# Substitutions in a minibinder against a DUF2087 protein

The target was a DUF2087 domain-containing protein from Chloroflexota, possibly just one domain of it.

Target sequence: MSVISRDEFSRRFLSLVLNQTLLPKKRTDLHLLLYSATLSLQPETSYSEKEINEQLQTWCLTFGKNMGLDYVSLRRALVDEGFLHRDSSGNQYTLDLTPFSDQFDPEIRSLDLPQLLKEAIEVKERRKQEYLNRSKGNP

The site included the target's helical residues R27 and V79 to E81, strand residues H85 and R86, and the stretch from D96 to Q103. A 63-residue minibinder met it mainly with its second and third helices.

Starting binder: SPEERLVRELLPALRPLLERKIDANEARSRGFEAFRKYGASPPLARAYRAFLDLVRKVRRAQQ

Here is the predicted structure of the unmutated complex.
């Protein structure tokens, strides 16, 4: 059973990004996070190392702060886990999602992850203020 | 079966890696070329991901 749906991906992605302080140890969580880092890339497209680094730096600055994740570590994980294929010269990286096509609903690729995170932070902050206000008014 | 054929092509990449004759990137490249020949059905994708797990474990043991 178990193509991860767009909604399930959204919930799990937010949980990881907002709550984790380390790269996930569970393989399924790791793959979900790595898949999210590929959303700005085109399948079966070759990228120079500079192009890959720029995309991954942007992802790390937006989503990787709590985990202390740097773009070199992220790129290495993407290669190690099979999302990116580095050619023998080290000059080119190719995104290939076919090894993971049985795990992720293609609709996930339509997500606006920055907006999703912004909305989640706003909801979390609003709930915190509501709790603090209730505590003051009902000791 | 296509899974058995893929496995037979993936295993020979592990021996040169264990012997330090190729690096992990070359082993992954050989595995990917084998995977591409047979397509991306779920059983084949699982076999390929299992191969990548083994490459990772060997690389870590060699560090």
């Amino acid at each position: 059973m178990s193509v991860i749906s767009r909604d399930e991906f959204s919930r799990r992605f937010l949980s990881l990004v907002l709550n984790q302080t380390l790269l996930p140890k569970k393989r399924t969580d790791l793959h979900l996070l790595l898949y999210s880092a590929t959303l700005s890339l085109q399948p079966e497209t070759s990228y120079s190392e500079k192009e890959i680094n720029e995309q991954l730096q942007t992802w790390c600055l937006t989503f990787g702060k709590n985990m202390g994740l740097d773009y070199v570590s992220l790129r290495r994980a993407l290669v190690d886990e099979g999302f990116l294929h580095r050619d023998s010269s080290g000059n080119q990286y190719t995104l290939d999602l076919t090894p993971f096509s049985d795990q992720f609903d293609p609709e996930i690729r339509s997500l606006d992850l920055p907006q999703l995170l912004k909305e989640a932070i706003e909801v979390k902050e609003r709930r915190k203020q509501e709790y603090l206000n209730r505590s003051k008014g009902n000791p | 079966s296509p899974e058995e054929r893929l496995v037979r092509e993936l295993l020979p990449a592990l021996r040169p890696l264990l012997e330090r004759k190729i690096d992990a990137n070359e082993a992954r490249s050989r595995g990917f070329e084998a995977f591409r020949k047979y397509g991306a059905s779920p059983p084949l994708a699982r076999a390929y991901r299992a191969f990548l797990d083994l490459v990772r474990k060997v690389r870590r043991a060699q560090q």

All structures and binding effects here were computed rather than measured, so they may be mistaken. Each mutant was compared with the baseline, the best design up to that point, and every substitution named is in the binder.

## R56W

R56W appeared to impair predicted binding severely. The arginine, on helix 3, had formed a salt bridge with the target's E81, despite lying near the positive R27. Tryptophan brought bulk and no charge to this polar spot, which may explain why the mutant had no reliable docked position.

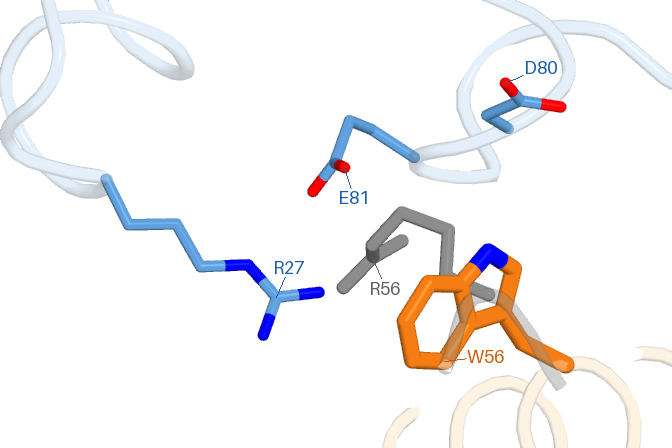
R56W near the target's R27, D80 and E81, with the old side chain in gray, the new one in orange and target residues in blue. Only one of the repeated predictions is pictured each time, with dashes for its possible hydrogen bonds; a bond that most other predictions lack is treated as absent in the text.

## F32Q/R49D/R56D

It seemed that F32Q/R49D/R56D left predicted affinity far lower. The binder's F32 had rested against the target's H85 and D96, while R49 and R56 had paired with its D102 and E81. No dependable complex emerged. Putting acids opposite acids was a plausible cause, though no substitution was isolated.

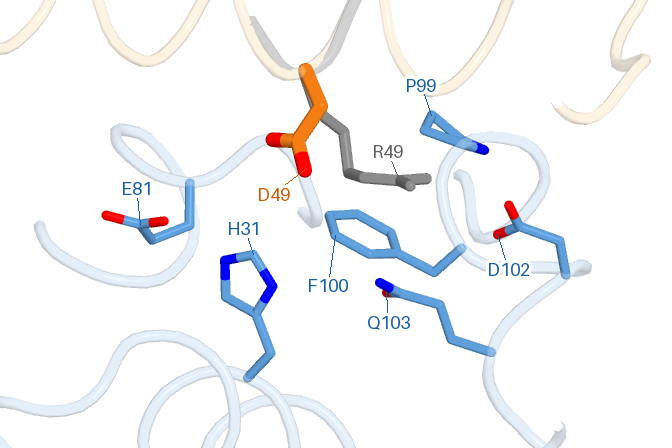
R49D, overlaid on the earlier pose, near the target's E81, P99, F100, D102 and Q103.

## P42S

Given P42S, the binder was expected to bind better. Proline, at the start of helix 3, had simply leaned on the target's D102. Serine kept that contact and added a hydrogen bond, probably the source of the gain. Elsewhere, the binder's N25 settled against the target's R86. This mutant became the baseline.

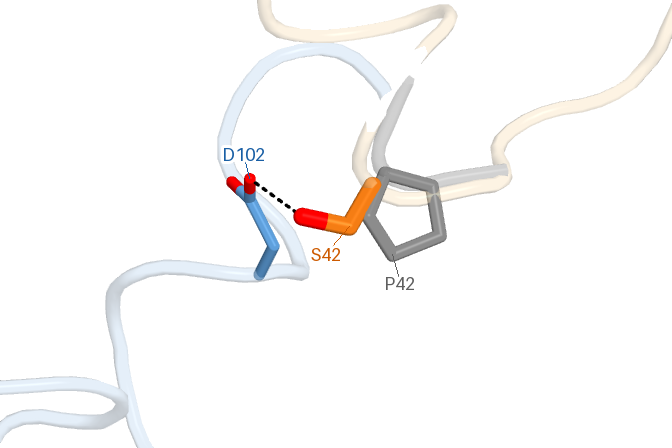
P42S beside the target's D102.

## S42N/Y48L/L52W

S42N/Y48L/L52W appeared to weaken modelled binding. On helix 3, N42 lost the hydrogen bond to the target's D102, and L48 touched P99 as tyrosine had. W52 reached the target's G82, H85, P99 and F100, far more surface than leucine had covered. The extra packing did not rescue the combination.

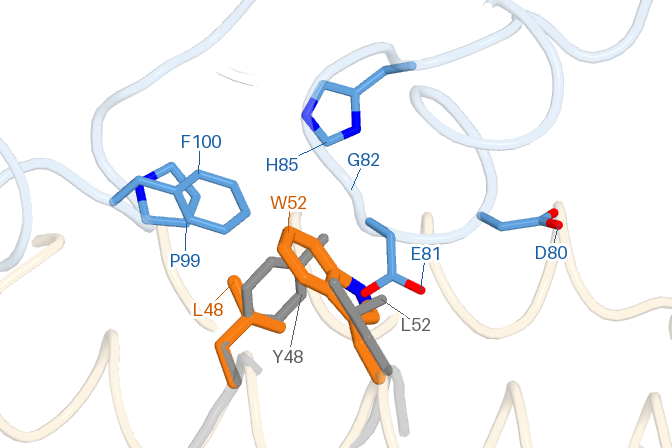
L52W and Y48L with the target's E81, G82, H85, P99 and F100.

## F32H

F32H seemed to leave predicted affinity higher. Histidine, on helix 2, preserved phenylalanine's contact with the target's H85 and hydrogen-bonded to D96. The binder's R36 also gained salt bridges to the target's E44 and D96. A polar ring apparently suited this acidic patch better than a greasy one, and F32H joined the baseline.

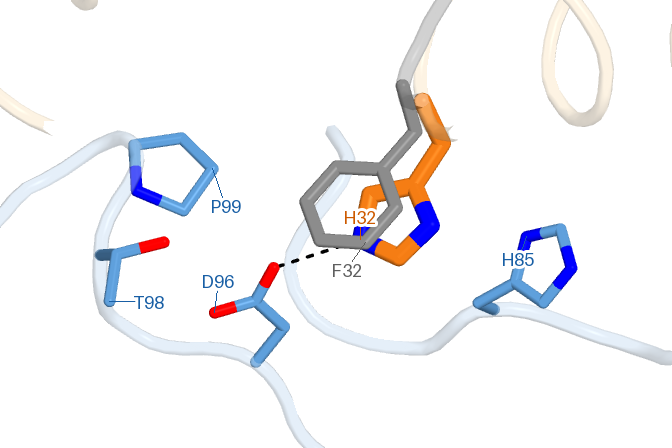
F32H near the target's H85, D96, T98 and P99.

## N25E

With N25E, the binder was predicted to bind far worse. Asparagine, on helix 2, had hydrogen-bonded to the backbone of the target's R86. Glutamate is longer, cannot donate a hydrogen bond when charged, and might be repelled by the target's nearby D87. The mutant could not be placed with confidence.

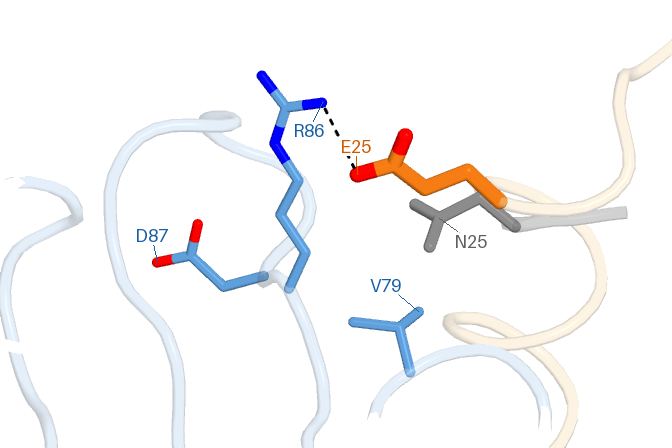
N25E near the target's V79, R86 and D87.

## A45S

A45S appeared to have no real effect on computed binding. Both small side chains sat against the target's P99 from helix 3, and the hydroxyl found no new partner. The baseline kept alanine.

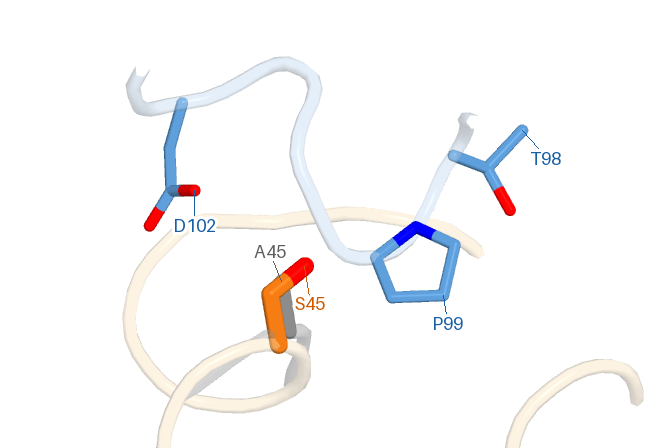
A45S near the target's T98, P99 and D102.

## R46K

It seemed that R46K left predicted affinity where it was. Arginine, on helix 3, had only grazed the target's D102, and lysine brushed D102 and M1. Exchanging positive residues at this fringe evidently mattered little, and the baseline was unchanged.

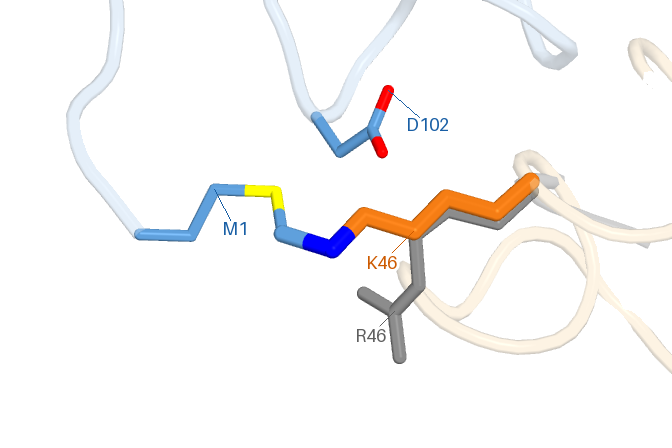
R46K with the target's M1 and D102.

## H32Q/R46H/R49Y

Given H32Q/R46H/R49Y, the binder was expected to bind much worse, and no credible pose emerged. Position 46 was peripheral, but H32 had bonded to the target's D96. R49 had combined a salt bridge to D102, a hydrogen bond to the P99 backbone and packing against F100 and Q103. Either loss could have been costly.

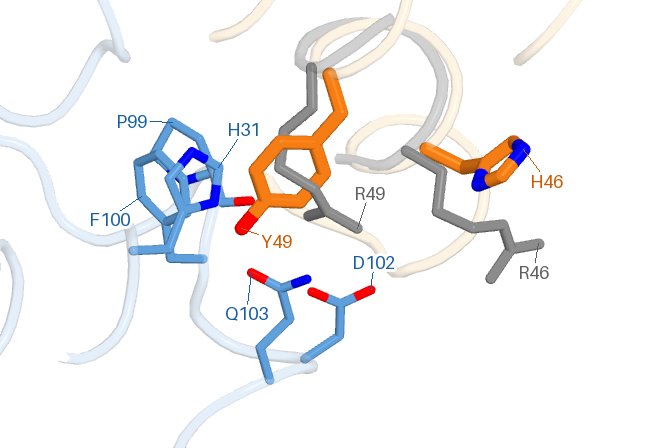
R49Y and R46H, overlaid on the earlier pose, near the target's P99, F100, D102 and Q103.

## S29L

S29L appeared to impair predicted binding sharply. Serine, on helix 2, had made no lasting contact, whereas leucine pressed against the target's D87. The binder's R28 and Y48 gained hydrogen bonds, but its R36 lost the salt bridges to E44 and D96, and its F35 lost contact with P99. The larger side chain may have disturbed how the helix sat.

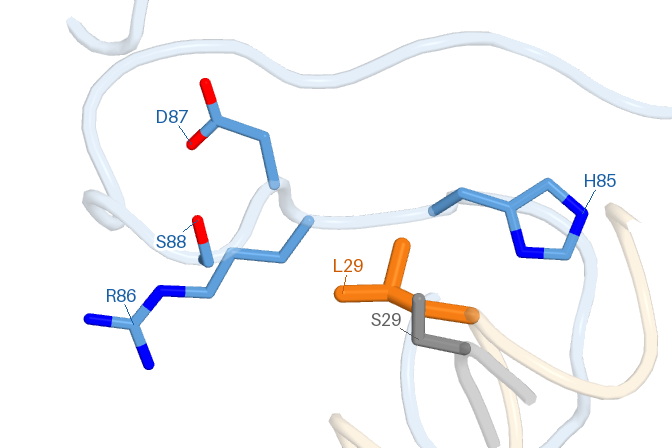
S29L near the target's H85, R86, D87 and S88.

## R5A/A45S/R46K

R5A/A45S/R46K seemed to raise predicted affinity. Position 5, on helix 1, had no steady hold on the target before or after. S45 still lay against the target's P99, and K46 skimmed M1 and D102. The contacts did not explain the gain. Since A45S and R46K had each been neutral, R5A or the combination may have been responsible. All three entered the baseline.

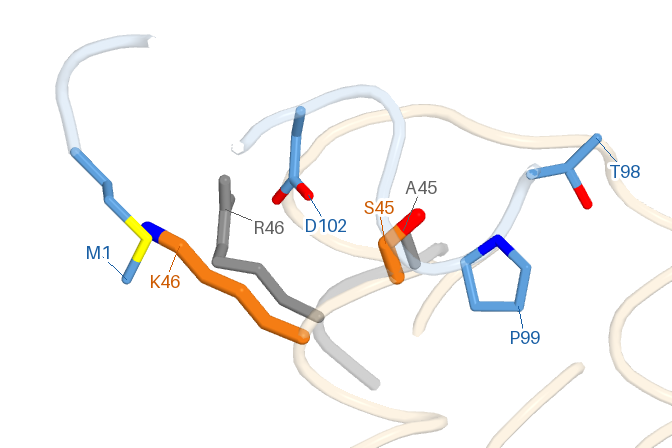
A45S and R46K with the target's M1, T98, P99 and D102.

## D53N

With D53N, the binder was expected to bind about the same. Aspartate, on helix 3, had formed a salt bridge with the target's R27 while sitting near the negative E81. Asparagine touched both only lightly, so the lost attraction and relieved repulsion may have cancelled. The baseline retained D53.

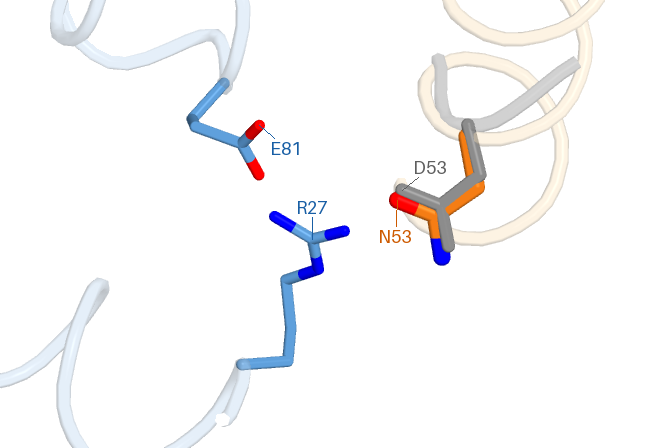
D53N with the target's R27 and E81.

## E19A/R30L/D53N

E19A/R30L/D53N appeared to damage modelled binding badly, leaving no trustworthy complex. Neither E19, on helix 1, nor R30, on helix 2, had steadily touched the target, and losing the D53 bridge to the target's R27 had been tolerated alone. An effect on the binder's own fold was possible, but the contacts gave no answer.

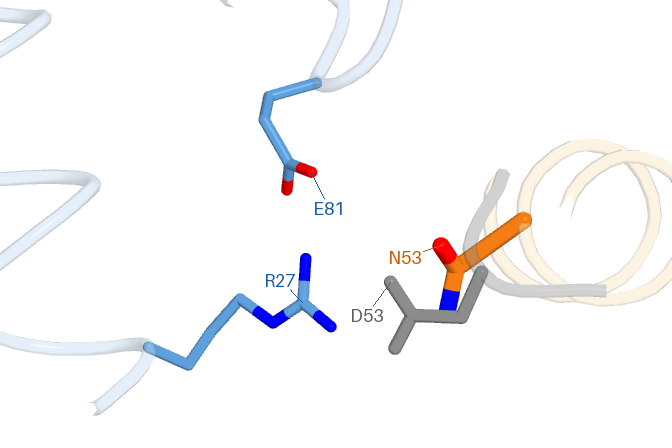
D53N, overlaid on the earlier pose, with the target's R27 and E81.

## F35W

It seemed that F35W left predicted affinity lower. Tryptophan, on helix 2, kept phenylalanine's packing against the target's T98 and P99 and added a hydrogen bond to T98. The binder's S45 also bonded to D102, but its A40 and S42 lost their packing against T98 and D102, respectively. Perhaps the bigger ring pushed these neighbors away.

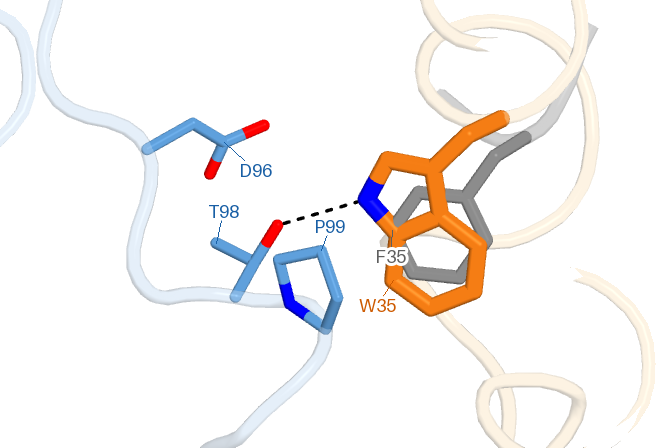
F35W near the target's D96, T98 and P99.

## S45D

Given S45D, the binder was predicted to bind far worse. Serine had nestled against the target's P99, whereas the aspartate mutant had no convincing pose. A negative charge was probably unwelcome against proline's nonpolar ring and close to the target's D102.

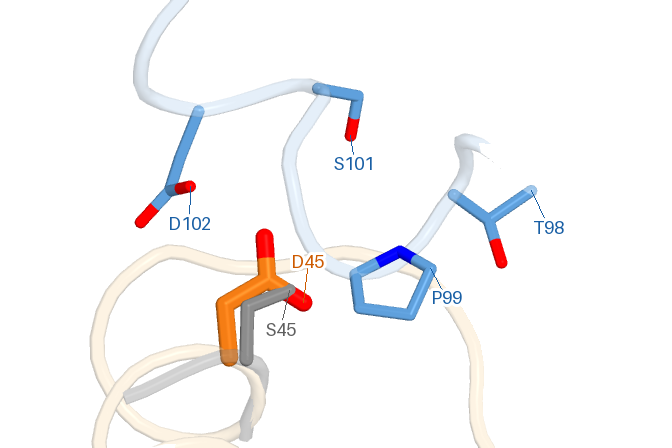
S45D, overlaid on the earlier pose, near the target's T98, P99, S101 and D102.

## H32N

H32N appeared to reduce computed binding greatly. Asparagine preserved the hydrogen bond to the target's D96 but lost histidine's packing against H85 and D96. Together with the F32H result, this suggested that the position needed a ring, with the hydrogen bond as a bonus.

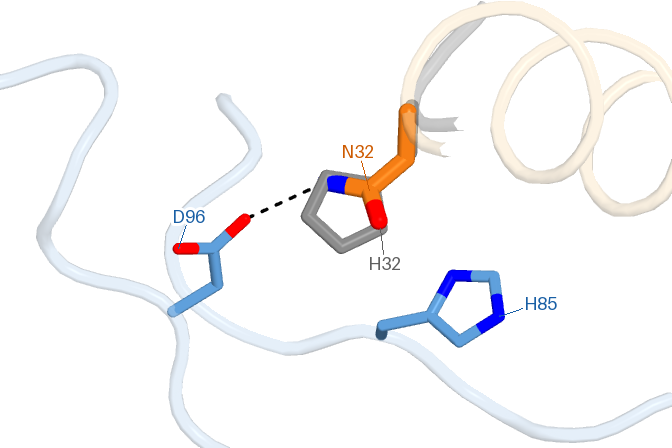
H32N with the target's H85 and D96.

## N25S/R30L/L54I

N25S/R30L/L54I seemed to leave predicted affinity much lower. The shorter serine lost asparagine's hydrogen bond and packing with the target's R86, and the binder shifted position. Residues 30 and 54 made no steady target contact either way. Losing N25 was a plausible cause, though R30L had also been part of an earlier large drop.

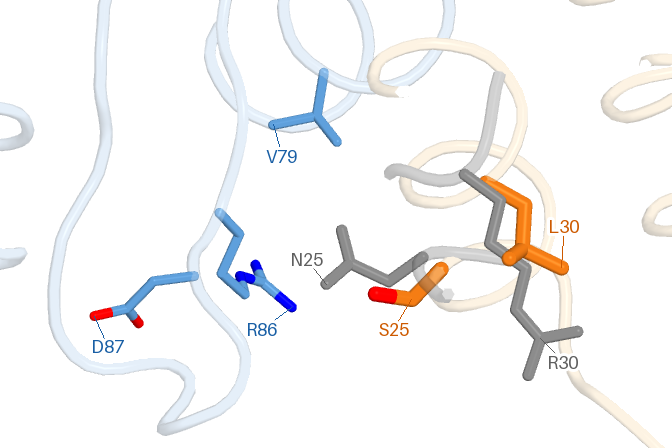
N25S and R30L, shown with the target's V79, R86 and D87.

## S45Y

With S45Y, the binder was expected to bind far worse, and its placement became uncertain. Alanine and serine had both fitted against the target's P99, so tyrosine was probably too large for the space.

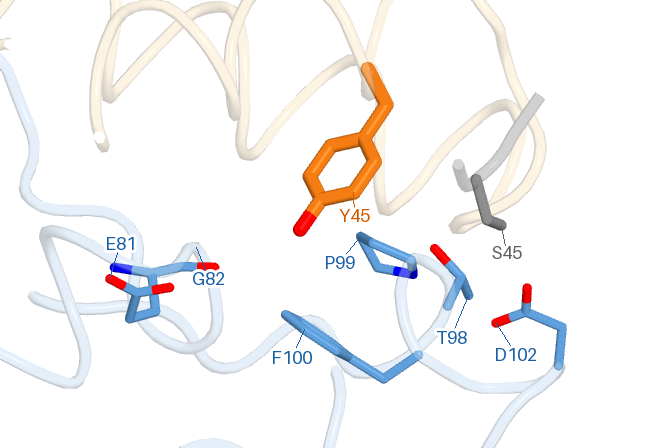
S45Y, overlaid on the earlier pose, near the target's G82, T98, P99, F100 and D102.

## R36A/R49L/R59A

R36A/R49L/R59A appeared to impair predicted binding severely, with no reliable complex. It removed the arginines that had paired with the target's E44 and D96 (R36), D102 (R49) and D80 (R59). Losing so much charge complementarity probably hurt, though each arginine's share remained unknown.

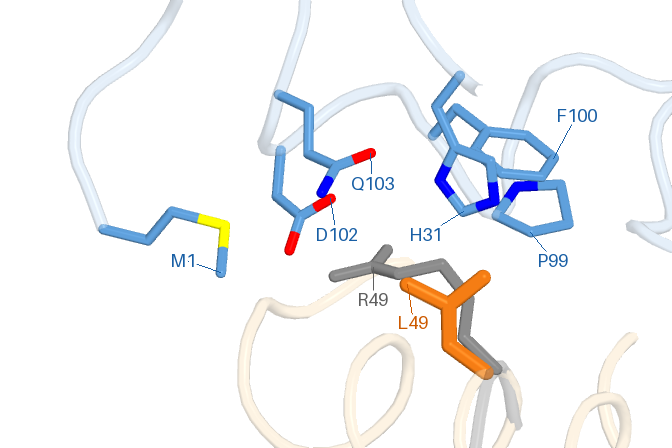
R49L, overlaid on the earlier pose, near the target's P99, F100, D102 and Q103.

## The resulting design

The best design carried R5A/F32H/P42S/A45S/R46K. It was predicted to bind far better than the starting binder, with a confidently modelled interface.

Final binder: SPEEALVRELLPALRPLLERKIDANEARSRGHEAFRKYGASSPLSKAYRAFLDLVRKVRRAQQ

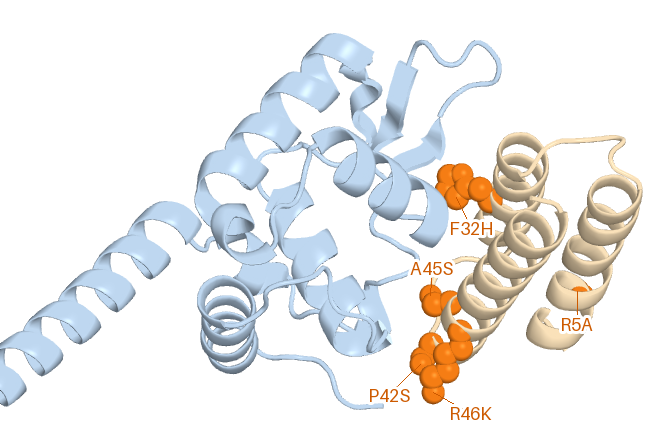
The final complex, with the target in pale blue, the binder in pale orange and side chains that differ from the start as orange spheres.

## What this target wants

The predictions favored positive side chains facing the target's acids. The binder's R28 and R59 paired with D80, R36 with E44 and D96, R49 with D102, and R56 with E81. Only R56 was replaced alone, but every mutant lacking R49 also fared far worse.

They also favored polar residues of the right shape: asparagine at binder position 25 for the target's R86 backbone, histidine at 32 for H85 and D96, and serine at 42 for D102. Around the target's T98 and P99, where the binder's F35, A40 and Y48 packed, they preferred phenylalanine to tryptophan at 35, and alanine or serine at 45. Positions 46 and 53 tolerated conservative changes.

The predictions argued against acids at binder positions 25 and 45, added bulk at 29, 35 and 45, and giving up the ring at 32 or the arginine at 56. A new contact was no guarantee of progress, especially when it came at the expense of existing ones.